Student: What surface does this nanobody cover on its target, 5-carboxymethyl-2-hydroxymuconate Delta-isomerase from Acinetobacter?

The target sequence is: MPHIIVEQSANLKNIDAIDLLTELNHALFASGSVAHIDEIKSRLRIDDDFVIGSGNHHQAYIHVKIHLLSGRTFEQKQKISECVMQRLKQYKFFNADQLELQLCVELIEMDREFYIKTKLNLN

The starting binder is: QVQLVESGGRLVQTGGSLRLSCAASGDTDSISLMGWFRQAPGKEREFVAAIFLKDDSTYYADSVAGRFTISRDNAKNTVALQMNSLKPEDTAIYYCAAVLGLRNSKASEYWGQGTQVTVSS

Structure prediction before any mutation:
Amino acid sequence: MPHIIVEQSANLKNIDAIDLLTELNHALFASGSVAHIDEIKSRLRIDDDFVIGSGNHHQAYIHVKIHLLSGRTFEQKQKISECVMQRLKQYKFFNADQLELQLCVELIEMDREFYIKTKLNLN
Amino acid sequence: QVQLVESGGRLVQTGGSLRLSCAASGDTDSISLMGWFRQAPGKEREFVAAIFLKDDSTYYADSVAGRFTISRDNAKNTVALQMNSLKPEDTAIYYCAAVLGLRNSKASEYWGQGTQVTVSS
Repeated sequence: MPHIIVEQSANLKNIDAIDLLTELNHALFASGSVAHIDEIKSRLRIDDDFVIGSGNHHQAYIHVKIHLLSGRTFEQKQKISECVMQRLKQYKFFNADQLELQLCVELIEMDREFYIKTKLNLN
Repeated sequence: QVQLVESGGRLVQTGGSLRLSCAASGDTDSISLMGWFRQAPGKEREFVAAIFLKDDSTYYADSVAGRFTISRDNAKNTVALQMNSLKPEDTAIYYCAAVLGLRNSKASEYWGQGTQVTVSS
């Protein structure tokens, strides 16, 4: 059920998207938030048009949005966000331009009543 | 294609210590994460601890932090869980898990058969 959406500024170059998303899926799984890793769906989007502050410095961002079903306690949600942030902080980004990278993790609850998932075997 | 064998589960007294081991065999080169989960009777399976094999970073459930330590064992693709200051609440079947980190492949998780840990009063 969890969805991870990563949005990054385009000036952060040479990210191996599959490797990064896999690391974040593993961190979310290691937080104890899901029973099976195959429940986690993640994707990365690059923001070609972006501004940080006044736009006059070497800054970049990675914004990780974690969408989870409702029903967890505050402490559980805080732990999930912290686990993902910890793994993101340890991730080795290539930075030839000496960018200051802002790492952002946001947890967003999805209402159980309005979320539907099923599996379909395609042939 | 990955087989996990847990060992070390037994009966111990409250306050005691126990060390679990999990050995992975088969197609192990792609394992990215190994860890421990546990399931008590009538409860859902819960996360205990994990170690990332790339950099040995460790993660713990709040209920075991400071008492349990996950580490790489002396043998390749073997992880251990050192459990200290055991409480009756730690009584559960402990399962070893391994997660593969393959590029462009179907992600896979593998589970052992479990080892019983019982903590008596």

Tutor: It covers a mostly helical patch. One target helix presents E23, H26, F29 and A30, another presents K79, C83, Q86, R87 and Q90, and A35, H36 and I37 lie alongside. Numbering is sequential along each chain, with no antibody scheme. Structures and binding changes alike are computed, not measured, and reflect how a model judges each variant's interface.

Student: Each step modifies the best binder so far, the parent sequence. What does D55->Q in CDR2 do?

Tutor: It is predicted to bind far worse. Binder D55 forms a salt bridge with target R87, and the variant cannot be placed reliably. Glutamine is longer and uncharged, so losing that pairing is a plausible cause.

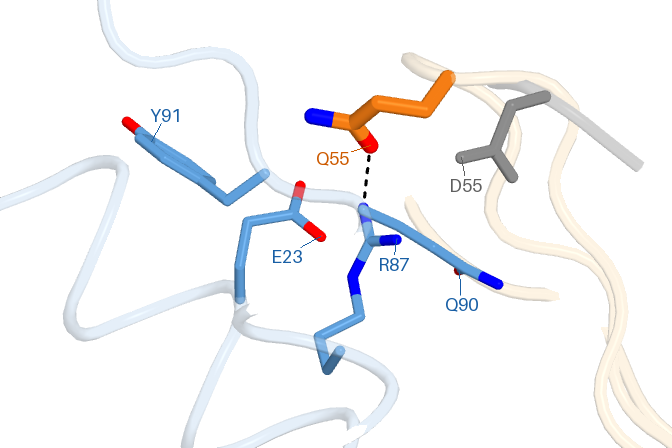
D55->Q near target E23, R87, Q90 and Y91, with the old side chain gray, the new one orange and target residues blue. Dashes in these pictures mark polar contacts in a single prediction; a bond that most other predictions lack is treated as absent in the text.

Student: And D55->Q + G101->L, which also alters CDR3?

Tutor: Again the modelled interaction gets much weaker, with no dependable pose. Binder G101 only grazes target T22 and H26, and leucine there does not make up for the accompanying substitution.

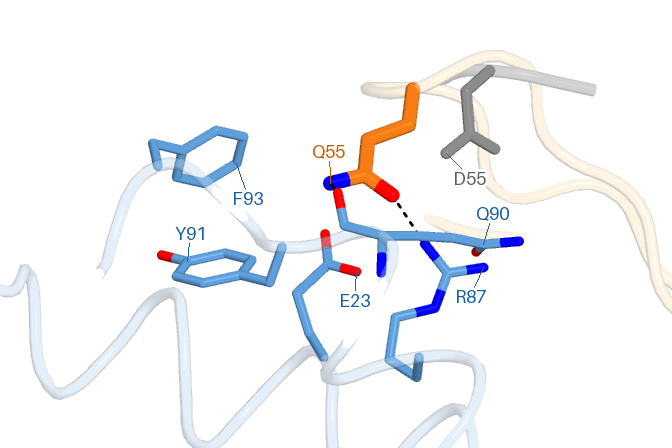
D55->Q beside target E23, R87, Q90, Y91 and F93.

Student: What about F52->L in CDR2?

Tutor: It ranks worse. The binder's ring rests against target H26, A30 and R87, spanning both helices. The variant's placement is uncertain, but leucine probably lacks the broad, flat face that suits this spot.

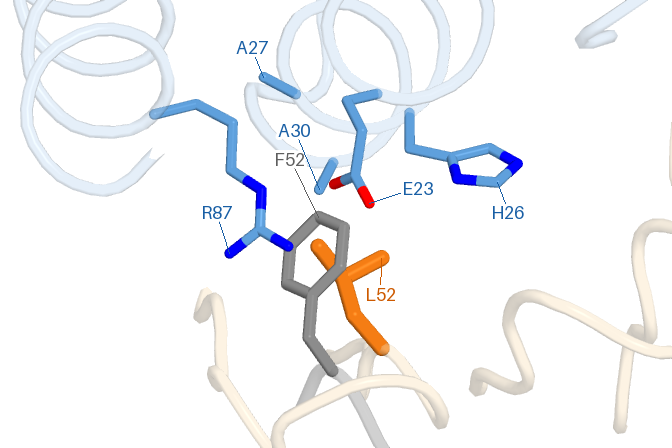
F52->L among target E23, H26, A27, A30 and R87.

Student: How does F52->Y + A107->F fare?

Tutor: The pair is expected to reduce affinity sharply, and the model settles on no pose. Tyrosine adds a hydroxyl that may be hard to accommodate between the helices. However, binder A107 in CDR3, which has no consistent target contact, also becomes much bulkier, so either could be responsible.

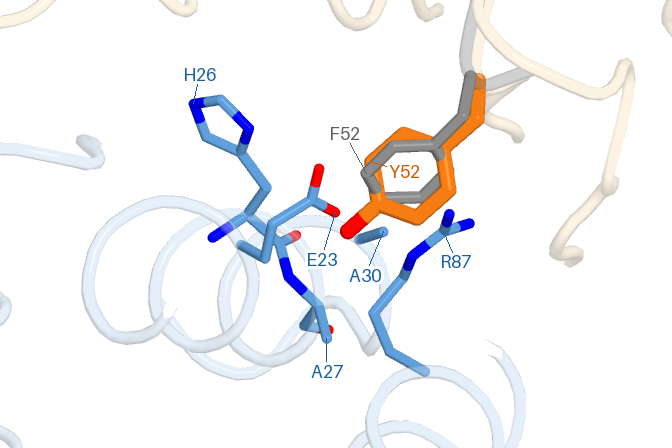
F52->Y with target E23, H26, A27, A30 and R87.

Student: What happens with L33->P in CDR1?

Tutor: The modelled interaction gets weaker. Binder L33 lies against target F29, a natural hydrophobic match. Proline is shorter and constrains the backbone; either might matter, though the pose is too doubtful to tell.

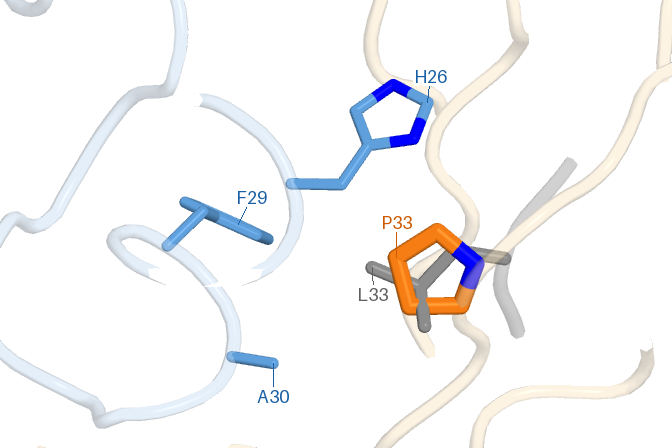
L33->P near target H26, F29 and A30.

Student: And R103->F + E109->P, both in CDR3?

Tutor: That variant ranks far worse and has no reliable placement. Binder R103 has no steady partner, whereas E109 hydrogen-bonds to target H36 and the I37 backbone and leans on both residues. Proline cannot supply those side-chain bonds and may distort the loop, but its effect is not isolated.

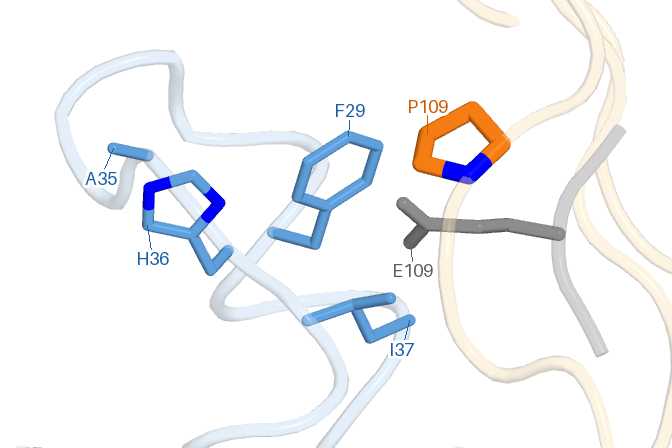
E109->P beside target F29, A35, H36 and I37.

Student: What comes of A50->G in CDR2 + L100->E in CDR3?

Tutor: Predicted binding is much worse, and the pose is unresolved. Binder A50 just brushes target A30, as L100 does target H26. Such faint contacts do not explain the drop; altered loop shape or flexibility is one possibility.

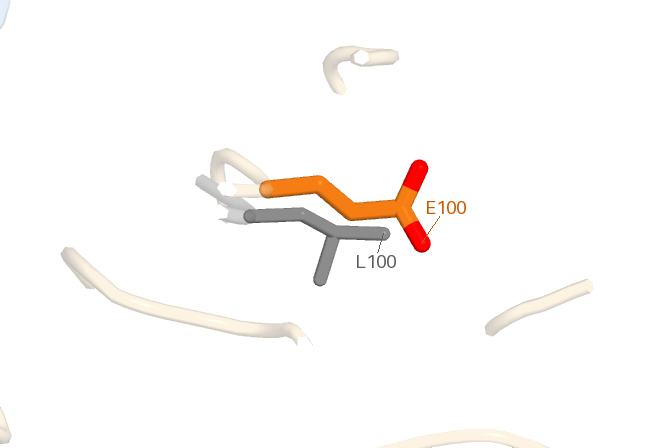
L100->E, with no target residue close enough to be drawn.

Student: How about L33->N?

Tutor: This is expected to reduce affinity greatly. No trustworthy pose emerges, but a polar amide seems a poor replacement for leucine against the ring of target F29.

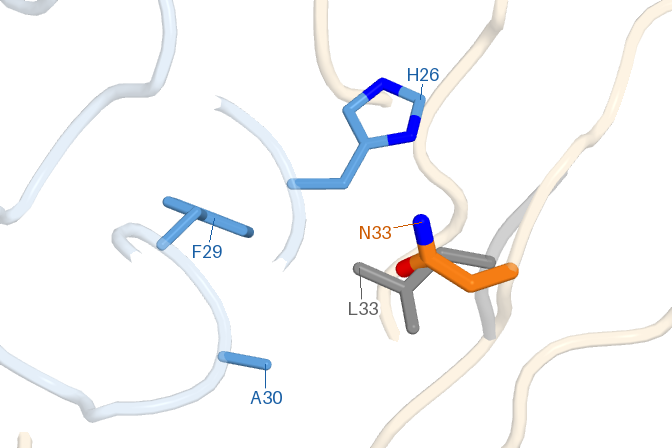
L33->N laid onto the parent's pose, near target H26, F29 and A30.

Student: What does F52->L + Y59->Q do within CDR2?

Tutor: It ranks far worse, again without a credible pose. Besides the ring at 52, the binder loses Y59, which rests on target C83 and Q86. The drop is larger than with F52->L alone, suggesting that the tyrosine contributes too.

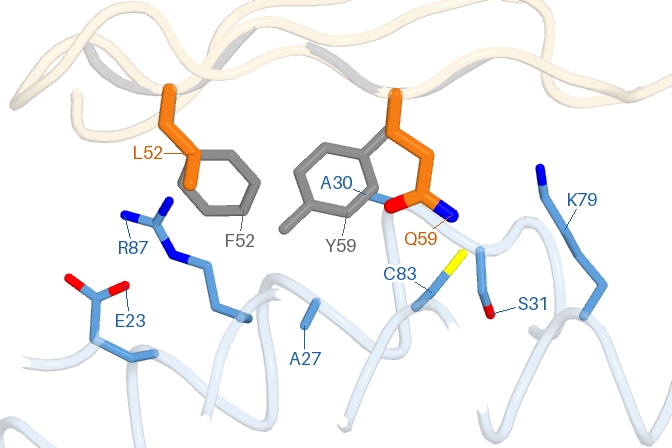
F52->L + Y59->Q laid onto the parent's pose, with target E23, A27, A30, S31, K79, C83 and R87.

Student: And A50->L by itself?

Tutor: The modelled interaction is essentially unchanged. Leucine reaches target F29 and A30, and binder L33 gains contact with target H26, but framework F47 loses its contact with target A30. The gains and loss may cancel, and the substitution is not kept.

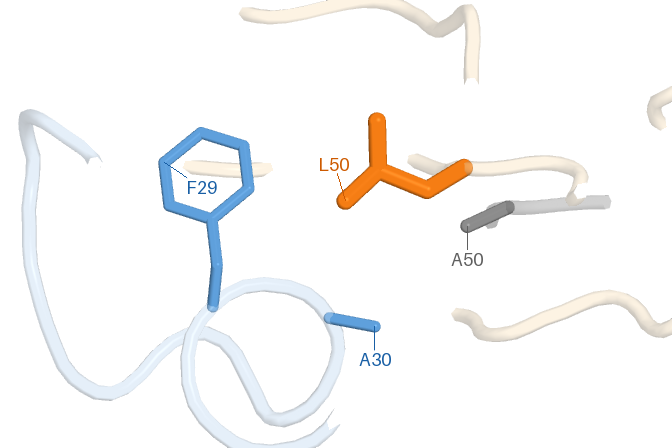
A50->L next to target F29 and A30.

Student: What about K54->N in CDR2 + R103->K?

Tutor: It ranks about the same. Binder K54's salt bridge to target E23 gives way to an asparagine hydrogen bond with target R87, and binder W111 now meets target H36. Position 103 still lacks a steady partner. The new contacts may offset the lost bridge, and the parent stays.

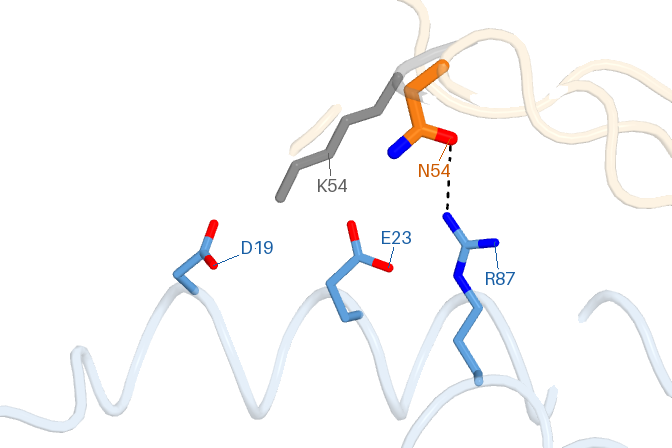
K54->N among target D19, E23 and R87.

Student: How does L33->Q turn out?

Tutor: It is predicted to bind far worse, with its placement uncertain. Both amides at binder position 33 fare worse than proline, which fits a preference for nonpolar character beside target F29, although effects on the binder's own fold remain possible.

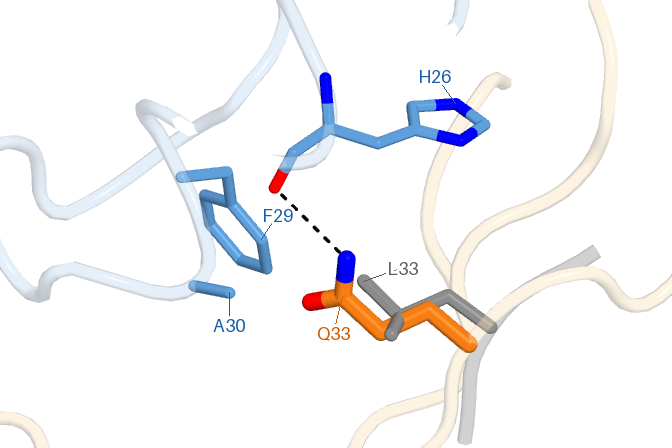
L33->Q near target H26, F29 and A30.

Student: And V99->L + E109->N in CDR3?

Tutor: Expected affinity hardly moves. Leucine keeps valine's contacts with target H26, F29 and I37. Asparagine still touches target I37 but loses glutamate's hydrogen bonds and its contact with H36. Meanwhile, binder F52 reaches target A27, binder K54 pairs with target D19, and binder R103 meets target I18, perhaps compensating. The starting sequence remains the parent.

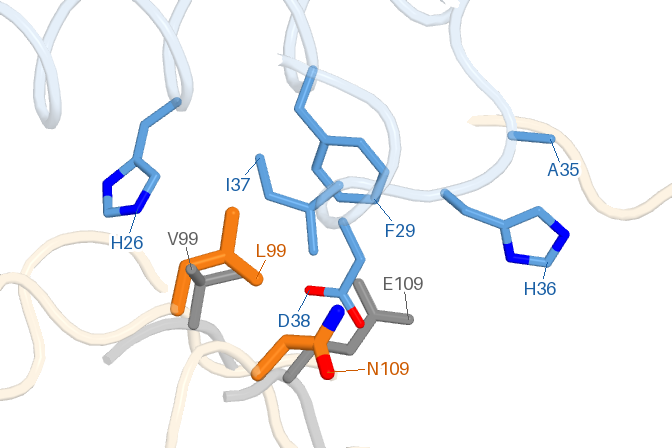
V99->L + E109->N with target H26, F29, A35, H36, I37 and D38.

Student: What follows from S57->L in CDR2 + G101->S?

Tutor: The modelled interaction gets much stronger, and this becomes the parent sequence. Binder S57 hydrogen-bonds to target Q90; leucine instead nestles against Q86, R87 and Q90, whose side chains offer carbon surface beneath their polar tips. Binder L33 also gains target H26, and binder F52 gains target E23 and A27. Serine at 101, like glycine, only skims target T22 and H26. The contacts point toward the leucine, but neither substitution is tested alone.

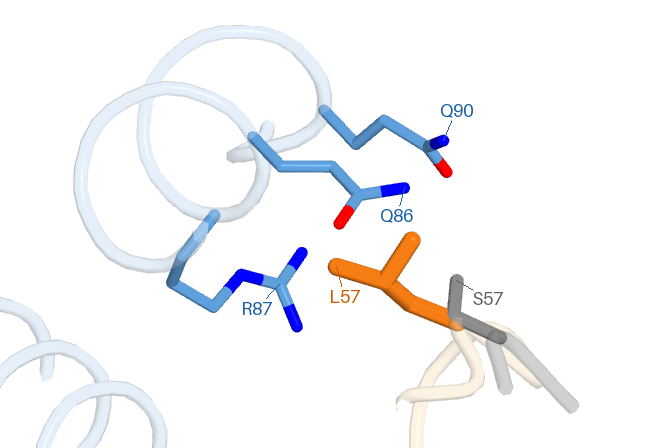
S57->L beside target Q86, R87 and Q90.

Student: On that parent, what does K54->R do?

Tutor: It is expected to enhance affinity and is carried forward. In this parent, binder K54 already forms salt bridges with target D19 and E23. Arginine preserves them and also lies against E23, so its broader charged group probably fits this acidic patch more closely.

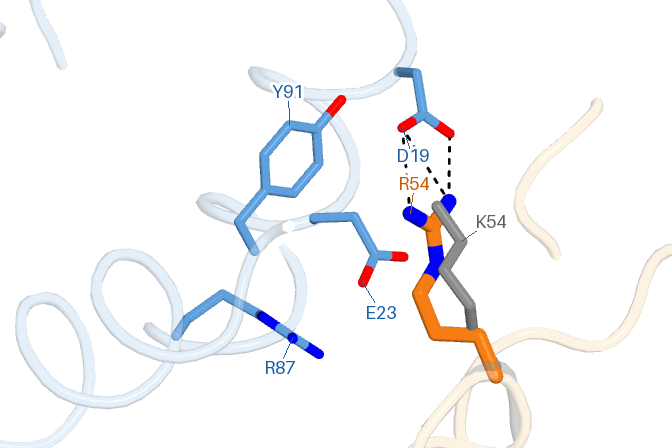
K54->R among target D19, E23, R87 and Y91.

Student: And S32->N in CDR1?

Tutor: It is predicted to bind better, and it joins the parent sequence. Binder S32 hydrogen-bonds to target H26. Asparagine keeps that bond, rests against the histidine and adds a hydrogen bond to target E23. The longer amide appears well suited to linking these neighbors on the helix.

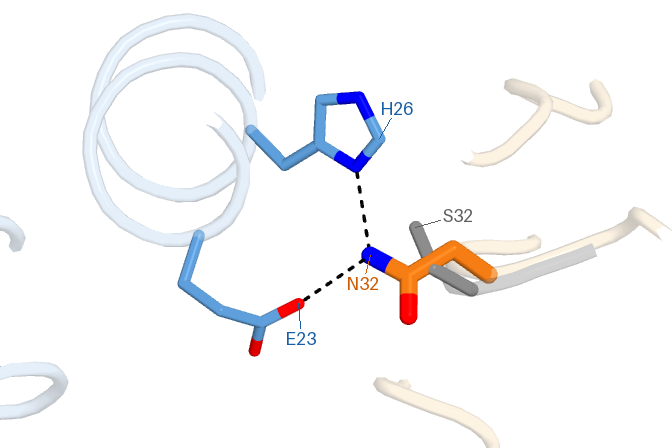
S32->N next to target E23 and H26.

Student: What about A107->K in CDR3?

Tutor: It ranks about level with the parent and is not kept. Neither alanine nor lysine makes a lasting target contact here, consistent with the added charge having little to act on.

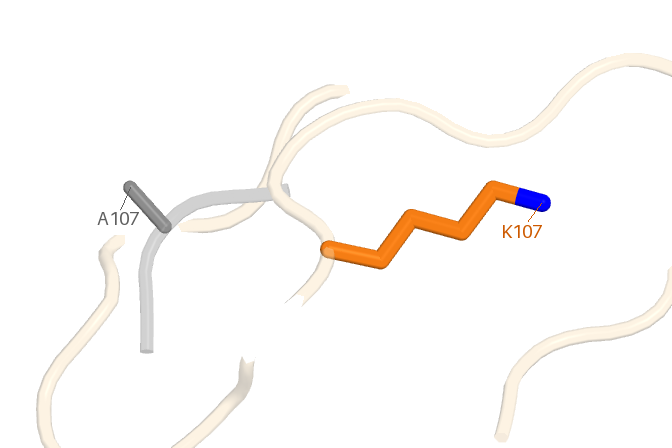
A107->K with the old binder laid onto the new pose and no target residue close enough to be drawn.

Student: Which design is best overall?

Tutor: The one carrying S32->N + K54->R + S57->L + G101->S. It is predicted to bind far better than the start, and its interface is modelled with confidence.

Its sequence is: QVQLVESGGRLVQTGGSLRLSCAASGDTDSINLMGWFRQAPGKEREFVAAIFLRDDLTYYADSVAGRFTISRDNAKNTVALQMNSLKPEDTAIYYCAAVLSLRNSKASEYWGQGTQVTVSS

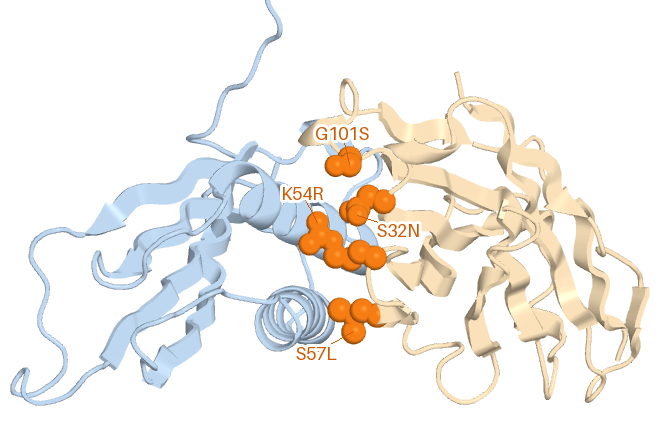
The whole final complex, with the target pale blue, the binder pale orange and side chains that differ from the start as orange spheres.

Student: So what does this target want from a binder?

Tutor: The predictions favor a hydrophobic core with well-matched polar groups around it. In CDR2, binder F52 spans the two helices, while L57 and Y59 cover the stretch from target C83 to Q90. Binder R54 supplies positive charge for target D19 and E23, and D55 supplies negative charge for target R87. In CDR1, an amide at 32 suits target E23 and H26.

Binder V99 provides an aliphatic side chain for target H26, F29 and I37, with E109 bonding to target H36 and I37, though V99->L + E109->N is tolerated. Framework F37 and F47 cover target F29, A30 and G32, and binder D62 pairs with target K79, but these positions are untested.

The predictions argue against glutamine at binder position 55, leucine at 52, and proline or an amide at 33, even though L33 is not among the final model's steady contacts. Tyrosine at 52, glutamine at 59, proline at 109 and A50->G + L100->E also warrant caution, with their individual effects unresolved. The favored design covers more of the helical surface while keeping its aromatic contacts and complementary charges.